# Editing a minibinder against sea anemone SRP19

A lone cysteine sat among the lysines and arginines of the binding site on this target, the signal recognition particle 19 kDa protein (SRP19) of Nematostella vectensis. Facing it was a helical minibinder of 71 residues. All structures and binding outcomes described here were estimated by computation, and none was measured.

Target sequence: MAVYLSDDPASKDRWVTVYPAYLNSRRTVCQGRRVPKAKAVDNPTVSEIRDICTSQNLSCELENNKFYPKESAKDVVCKGRVRIQLKNSDGTPVNADIPNRKALFCFLGEMIPKLKTRQTKTGQSDGNSSQQQAAASKKKKGKKAKGK

Starting binder: QSFYELLKSDEARMIYDFLVEMMEEEREKYAKMSDDEILKEFREYDPSELFERVLKEAIRRFKQKLKAENQ

In silico complex, binder last:
Amino acid sequence: MAVYLSDDPASKDRWVTVYPAYLNSRRTVCQGRRVPKAKAVDNPTVSEIRDICTSQNLSCELENNKFYPKESAKDVVCKGRVRIQLKNSDGTPVNADIPNRKALFCFLGEMIPKLKTRQTKTGQSDGNSSQQQAAASKKKKGKKAKGK
Amino acid sequence: QSFYELLKSDEARMIYDFLVEMMEEEREKYAKMSDDEILKEFREYDPSELFERVLKEAIRRFKQKLKAENQ
């Protein structure tokens, strides 16, 4: 069956895809980063990207099972992607401050540090790193003090 | 043949492809900028020596393509 490509700029076919790697300050451009390092954030997640979109009333769709194509697949924090509507049907930007992909990526990098979950600080209230069911996280955490 | 040697690594090739894509997406903007202005803008992405070498070559080829199209 042929793929239907809508002429409507607002259709999901034309939404922009954002991978966490695009915004990650730990990545080089080769590893996927698409913003200047000063505008990047440490280990952004698809949930954070979606929360920014929701707060700005940008239509988006989170896809948890899609990895950045060049991802080594070892880092669960980069799992997933978000599809985001940038244009209305008449071709104008949904948000005038975000007219294209470059502006979107930089906007996300600017806003994620402002999320309340990032501003309350590290980390003792949330076992945030416990999200990973990856083998790395289950490796002996909290290793006992070597008592001896 | 330093250009071919520069782009032998996958890392350099990916940097080059990224830079070409970025410059072509805003072609008229970069066509009006000097080489130094373009260099300054993209240097903020990655300060590494490899990135800068690939960036200089990408700028040179972008400008050569523009000249060829005006003939």

In the starting model, binder residues E11, M14, I15, F18 and F51 gathered around that cysteine, C30, and its neighbour V29. Binder Y45 lay along the target loop from R33 to P36, while binder E21 and E41 formed salt bridges with target R101 and K102, respectively. Each mutant was made from, and compared with, the best design so far, called the parent.

## M22I

According to the prediction, the M22I mutant bound the target worse than the parent, and it was dropped. Binder M22, in helix 2, had rested against target K102, but the mutant could not be placed reliably. A flexible methionine may follow the hydrocarbon stem of a lysine better than a shorter, branched isoleucine can.

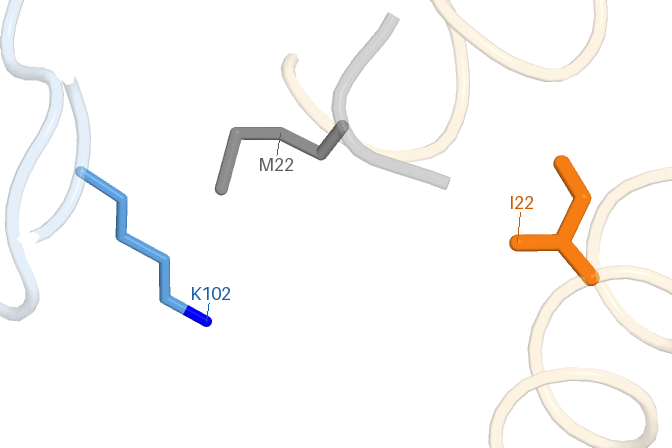
M22I beside target K102, laid onto the parent's pose, with the old side chain gray, the new one orange and the target blue. Only one of the repeated predictions is pictured each time, with dashes for its possible hydrogen bonds; a bond that most other predictions lack is treated as absent in the text.

## M14W + F18D + Y45F

What M14W + F18D + Y45F did to predicted binding was reduce it, so the parent stayed. Binder M14 had touched target C30 and K70, F18 had covered target V29 and R34, and Y45 had lined target R34, V35 and P36. No trustworthy pose emerged. Putting a charged aspartate against valine could be costly, but the three edits could not be judged separately.

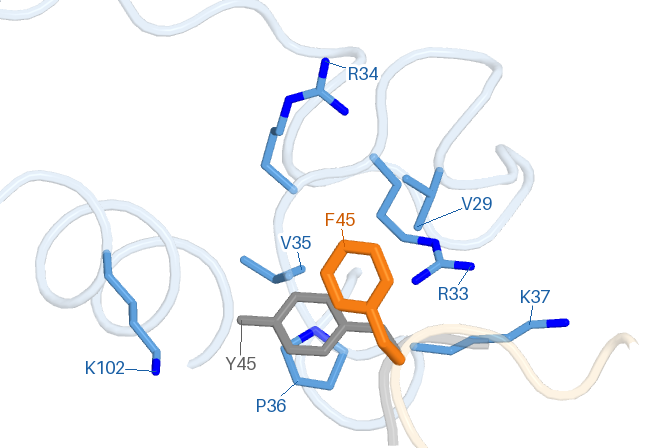
Y45F laid onto the parent's pose, near target V29 and R33 through K37.

## E25Y + Y30K + Y45M

The binder was altered by E25Y + Y30K + Y45M, and its modelled grip loosened. Binder E25 and Y30 had only grazed target R101 and K102, whereas Y45, in helix 4, had lain broadly against the target loop. Losing that ring was a plausible cause, although the mutant gave no dependable pose to check. The parent was retained.

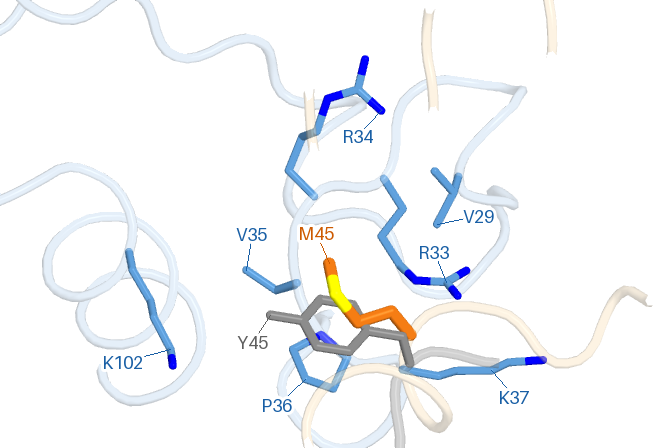
Y45M with target V29, R33 through K37, and K102.

## D17E + E44Q

Introduced into the binder, D17E + E44Q improved the predicted affinity, and both edits were carried forward. Binder position 17 made no lasting contact before or after. In helix 4, E44 had merely brushed target P36 and K37, while Q44 settled against P36 and shared a backbone-to-backbone hydrogen bond with K37. Because that bond used no side-chain atoms, glutamine may have helped by letting the chain sit closer, though it was never tried alone.

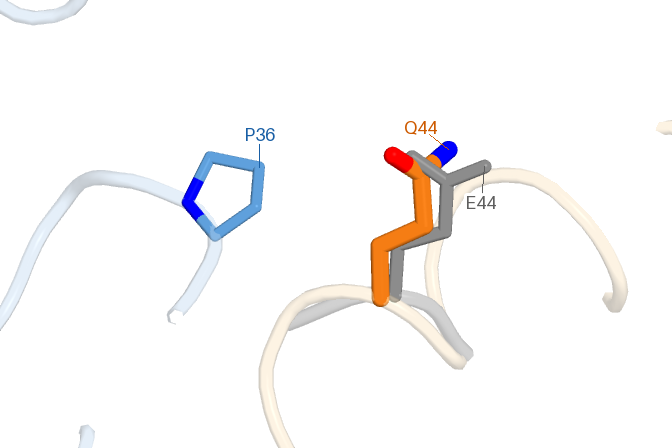
E44Q beside target P36.

## Q44W + Y45W

Under Q44W + Y45W, interaction with the target was predicted to be strongly disfavoured, and the parent stood. Together, binder Q44 and Y45 had held the target stretch from R33 to K37 through packing and backbone hydrogen bonds. Two adjacent tryptophans may have been too bulky for that close approach, but the mutant's position was too uncertain to show it.

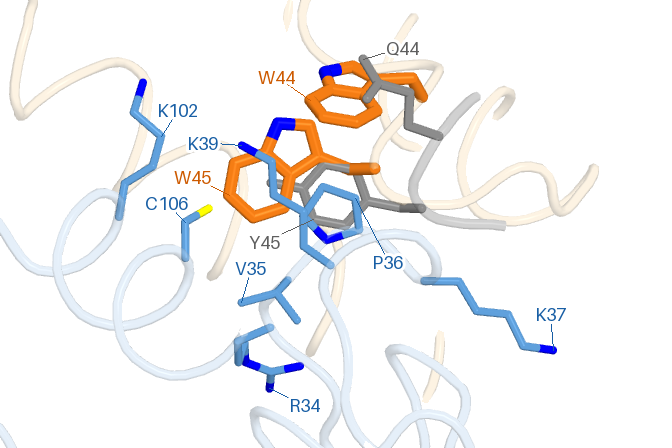
Q44W + Y45W near target R34 through K37, K39, K102 and C106.

## E21L + Y45F

The prediction had E21L + Y45F binding far worse than the parent, and neither edit was kept. Leucine could not reproduce the salt bridge from binder E21 to target R101, and phenylalanine removed the hydroxyl from the ring beside the target loop. With no reliable pose, either loss or both could have mattered.

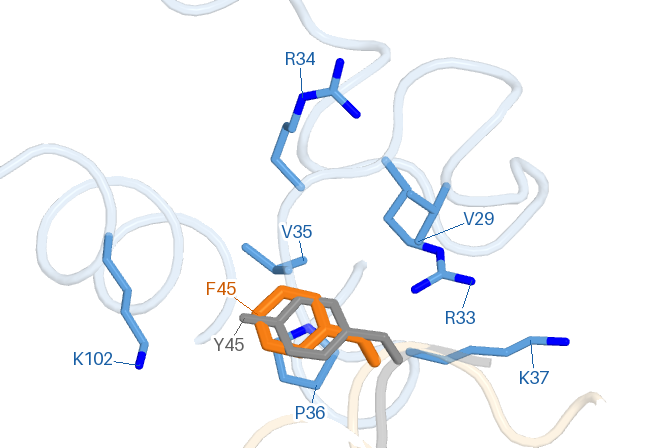
Y45F with target V29, R33 through K37, and K102.

## F18M + E26N

The effect of F18M + E26N on computed binding was a large reduction, leaving the parent in place. Binder F18, in helix 2, had leaned on target V29 and R34, and in this parent the binder's loop residue E26 paired with target K102. The mutant found no convincing pose. Methionine lacks a flat aromatic face to lay against arginine, which offered one explanation, and the lost charge offered another.

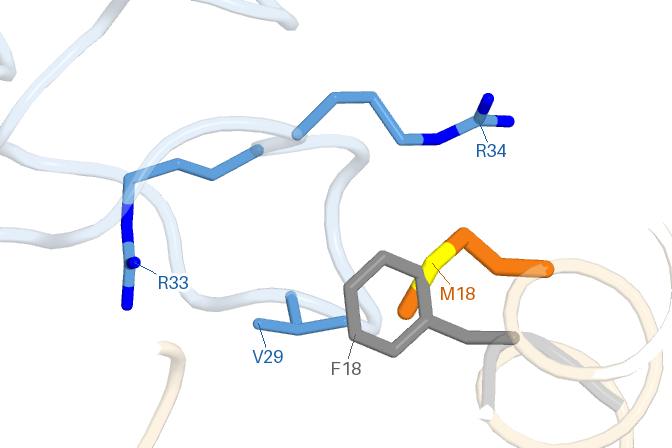
F18M beside target V29, R33 and R34.

## M14S + K29E + P47D

Altering the binder by M14S + K29E + P47D tightened its predicted grip, and this mutant became the parent. Binder S14 still touched target C30 but no longer reached K70. K29E removed a positive charge in helix 3 from beside target K102, without forming a steady contact. In a binder loop, D47 made a salt bridge with target K37 where proline had made no contact, although binder E26 lost its bridge to K102. A better charge match to this basic surface was a reasonable reading of the combined gain.

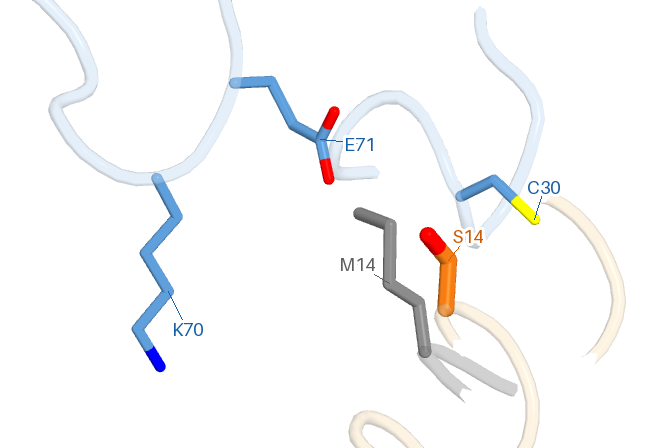
M14S with target C30, K70 and E71.

## F18Q + Y45W

Once introduced, F18Q + Y45W severely compromised the predicted affinity, and the pair was discarded. Binder Q18 exchanged packing against target V29 and R34 for hydrogen bonds to the backbone of V29 and C30. W45 kept the tyrosine's loop contacts and also touched target V29. Binder S14 and E26 gained hydrogen bonds to the target backbone, while Y30 lost one to target K102. The new polar contacts apparently did not repay what was lost, perhaps because such groups must first give up bonds to water.

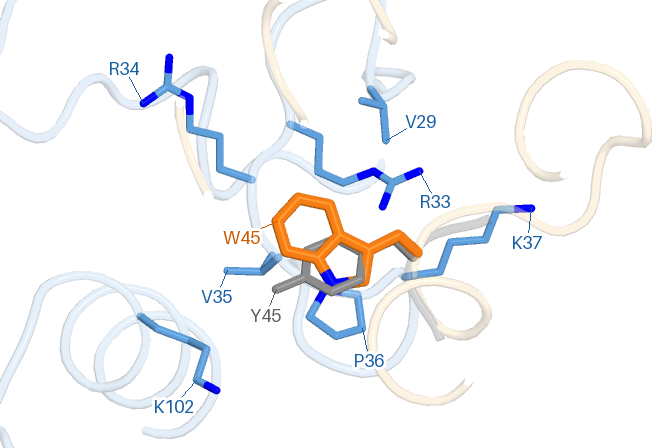
Y45W with target V29, R33 through K37, and K102.

## F51I

With F51I, the modelled interaction was disfavoured, so phenylalanine stayed. Both side chains reached from binder helix 5 to target V29, and binder E26 even regained its salt bridge with target K102. The contacts therefore did not explain the decline, although the larger ring may have filled the space better.

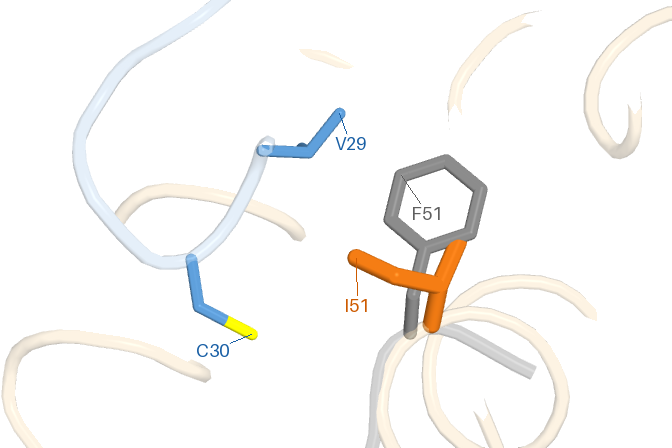
F51I near target V29 and C30, with the parent laid onto the new pose.

## D10E + S14M

By the prediction, D10E + S14M bound about as well as the parent, which was retained. Binder position 10 stayed out of steady contact, and the restored M14 touched target K70 again as well as C30. That extra reach brought no evident benefit, suggesting that serine had not driven the earlier gain from M14S + K29E + P47D.

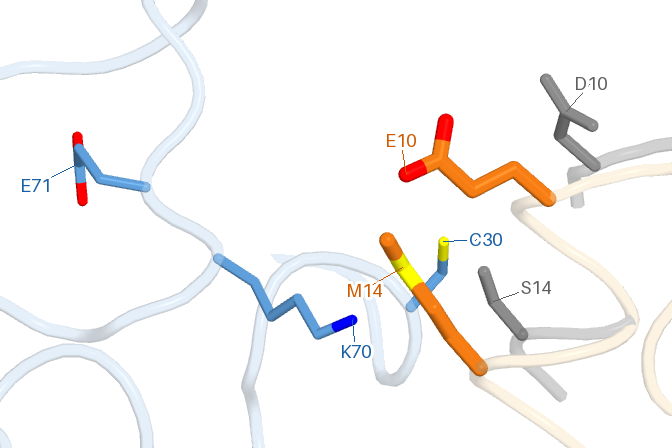
D10E + S14M with target C30, K70 and E71.

## I59V

What I59V did to predicted binding was improve it, and the edit joined the parent. Neither isoleucine nor valine at this helix 5 position made steady contact with the target, so the interface offered no direct explanation. Trimming one carbon might have adjusted how the binder's own helices packed.

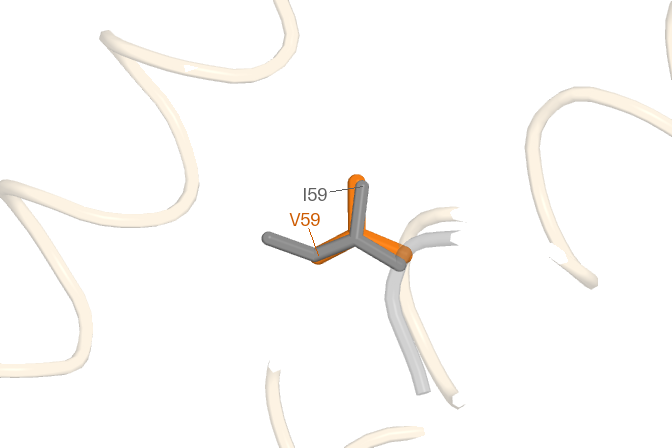
I59V, with no target residue near enough to be drawn.

## E26N + E37Q

The binder received E26N + E37Q, its computed hold tightened, and both edits were kept. In this parent, binder E26 had touched and hydrogen-bonded to target N100, whereas N26 lay against target K102. Binder position 37 had no steady contact either way, and binder Q44 stopped packing against target P36. These shifts did not clearly explain the gain. Still, the tolerance of E26N here pointed to F18M as the likelier problem in their earlier pairing.

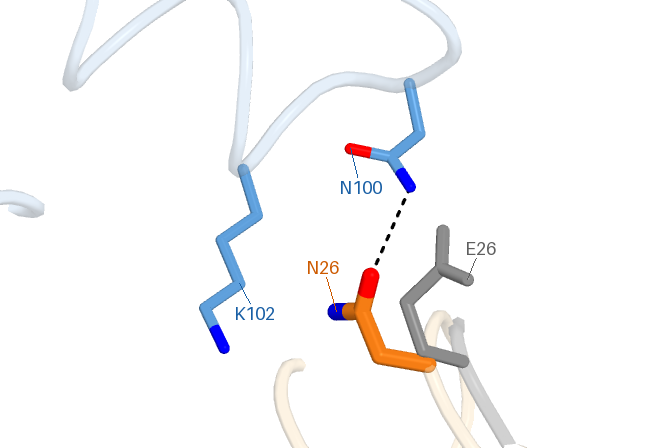
E26N with target N100 and K102.

## Y45T

Placed in the binder, Y45T gave a greatly compromised predicted affinity and was rejected. Tyrosine had spanned target V29, R34, V35 and P36, with a backbone hydrogen bond to R33. The mutant adopted a different pose, in which T45 met target Y19, Y22, Y68 and P69 and hydrogen-bonded to Y22 and R34. As a single edit, this was the clearest sign that the large ring helped to position the whole binder.

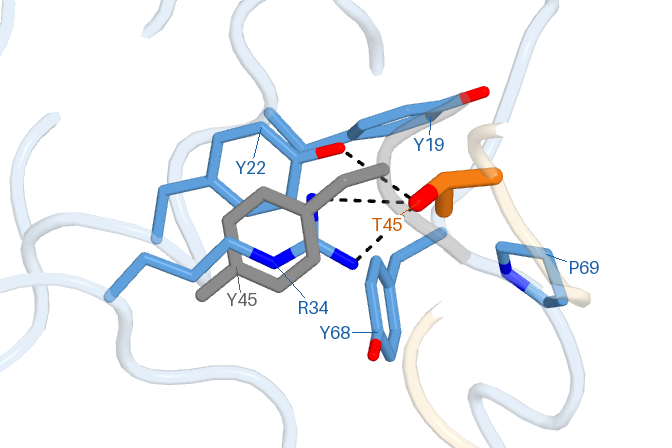
Y45T with target Y19, Y22, R34, Y68 and P69, the parent being laid onto the new pose.

## A58S + K67R

Under A58S + K67R, the predicted interaction was essentially unaffected, and the parent remained. Both positions lay in binder helix 5, without steady target contact before or after. Binder S14 gained a hydrogen bond to target K70, to no apparent advantage.

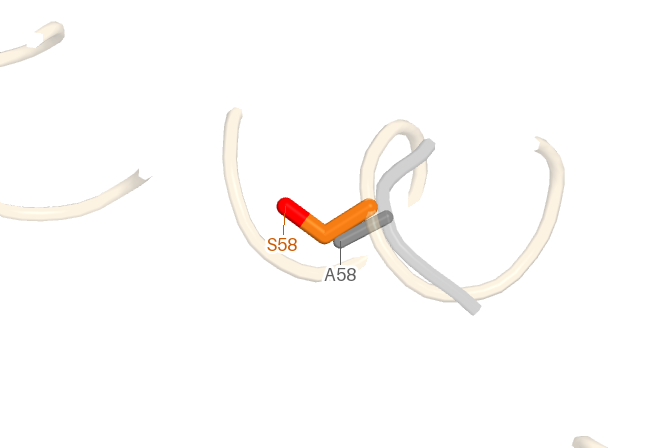
A58S, with no target residue within drawing range.

## I15L + F18R + E29L

According to the model, I15L + F18R + E29L bound far worse than the parent, and it was set aside. Binder position 15 shifted from target C30 to V29. R18 still touched V29 and hydrogen-bonded to target Y68, but brought its positive charge close to target R34. L29 gave up the salt bridge that binder E29 had by then formed with target K102.

Elsewhere, binder E11 left target C30, E21 lost target R101, and M22 moved from target K102 to R34, while binder N26 and Q44 gained contacts. Charge repulsion and lost salt bridges probably contributed, but no single edit could be blamed.

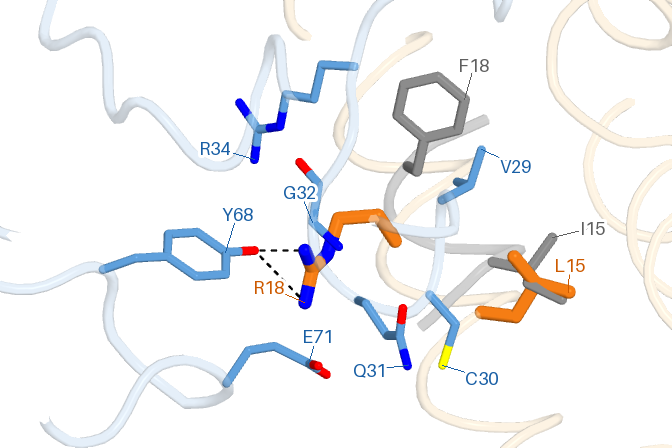
I15L + F18R near target V29, C30, R34 and Y68.

## E21H + E25V

The effect of E21H + E25V was to reduce expected binding, so both glutamates stayed. From binder helix 2, each had formed a salt bridge with target R101, and E25 had also packed against it. H21 only skimmed the arginine, and V25 made no steady contact. This suggested that R101 was best met by negative charge, which neither replacement supplied.

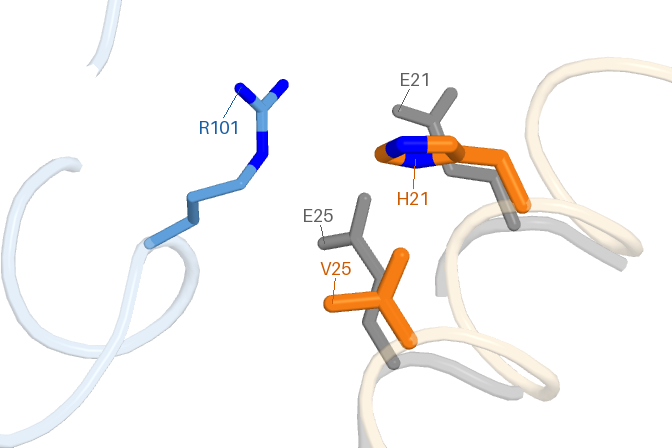
E21H + E25V beside target R101.

## Y4E + A58S + Q64E

Introduced together, Y4E + A58S + Q64E roughly conserved the predicted affinity and were not adopted. Binder position 4, in helix 1, and positions 58 and 64, in helix 5, made no steady target contact in either form. Extra negative charge seemed to offer little without a partner within reach.

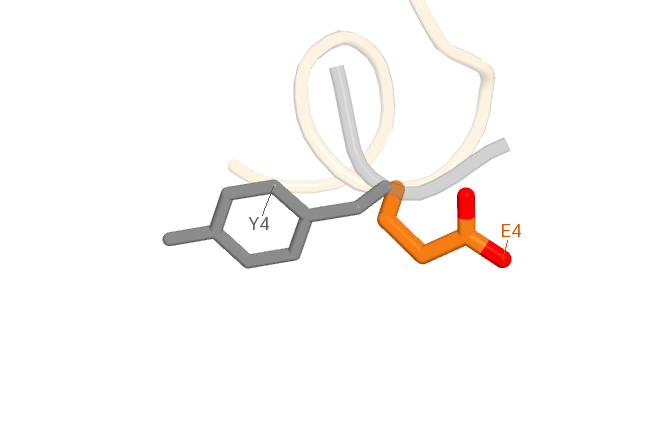
Y4E, with the parent laid onto the new pose and no target residue close enough to be drawn.

## The final design

The best design carried M14S + D17E + E26N + K29E + E37Q + E44Q + P47D + I59V. It was predicted to bind far better than the starting binder, and its interface was modelled with confidence.

Final binder: QSFYELLKSDEARSIYEFLVEMMEENREEYAKMSDDQILKEFRQYDDSELFERVLKEAVRRFKQKLKAENQ

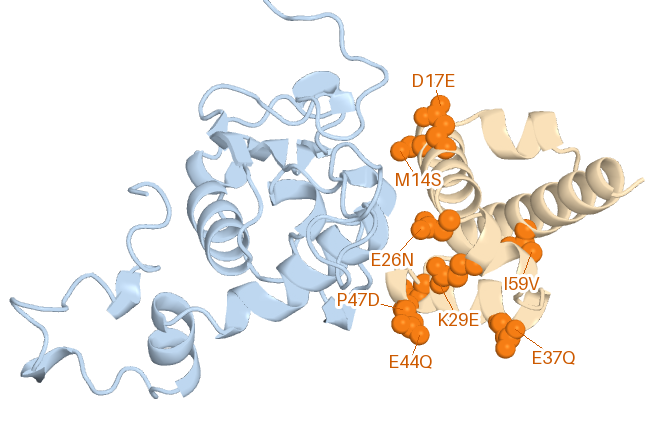
The whole final complex, with the target pale blue, the binder pale orange and the side chains that differ from the start as orange spheres.

## What this target wanted from a binder

The predictions favoured an aromatic centre, with binder Y45 along target V29 and the R33 to P36 loop, F18 against target V29 and R34, and F51 against V29. Every mutant that replaced one of these rings fared worse, although F18 was only ever changed alongside other residues. Binder E11 and I15 covered target C30, while position 14 seemed to accept either serine or methionine.

Around that centre, the predictions favoured acidic side chains placed next to basic partners: binder E21 and E25 at target R101, E29 and E41 at target K102, and D47 at target K37. Binder M22, N26 and Y30 also surrounded K102, with methionine preferred over isoleucine, and the backbone of binder Q44 bonded to that of K37. Away from the interface, valine was preferred to isoleucine at binder position 59.

The changes to avoid, by these predictions, were shrinking or swapping the central rings, bringing positive charge near target R34 or K102, and removing the glutamates facing target R101. Additional hydrogen bonds and distant negative charges did not reliably improve predicted binding.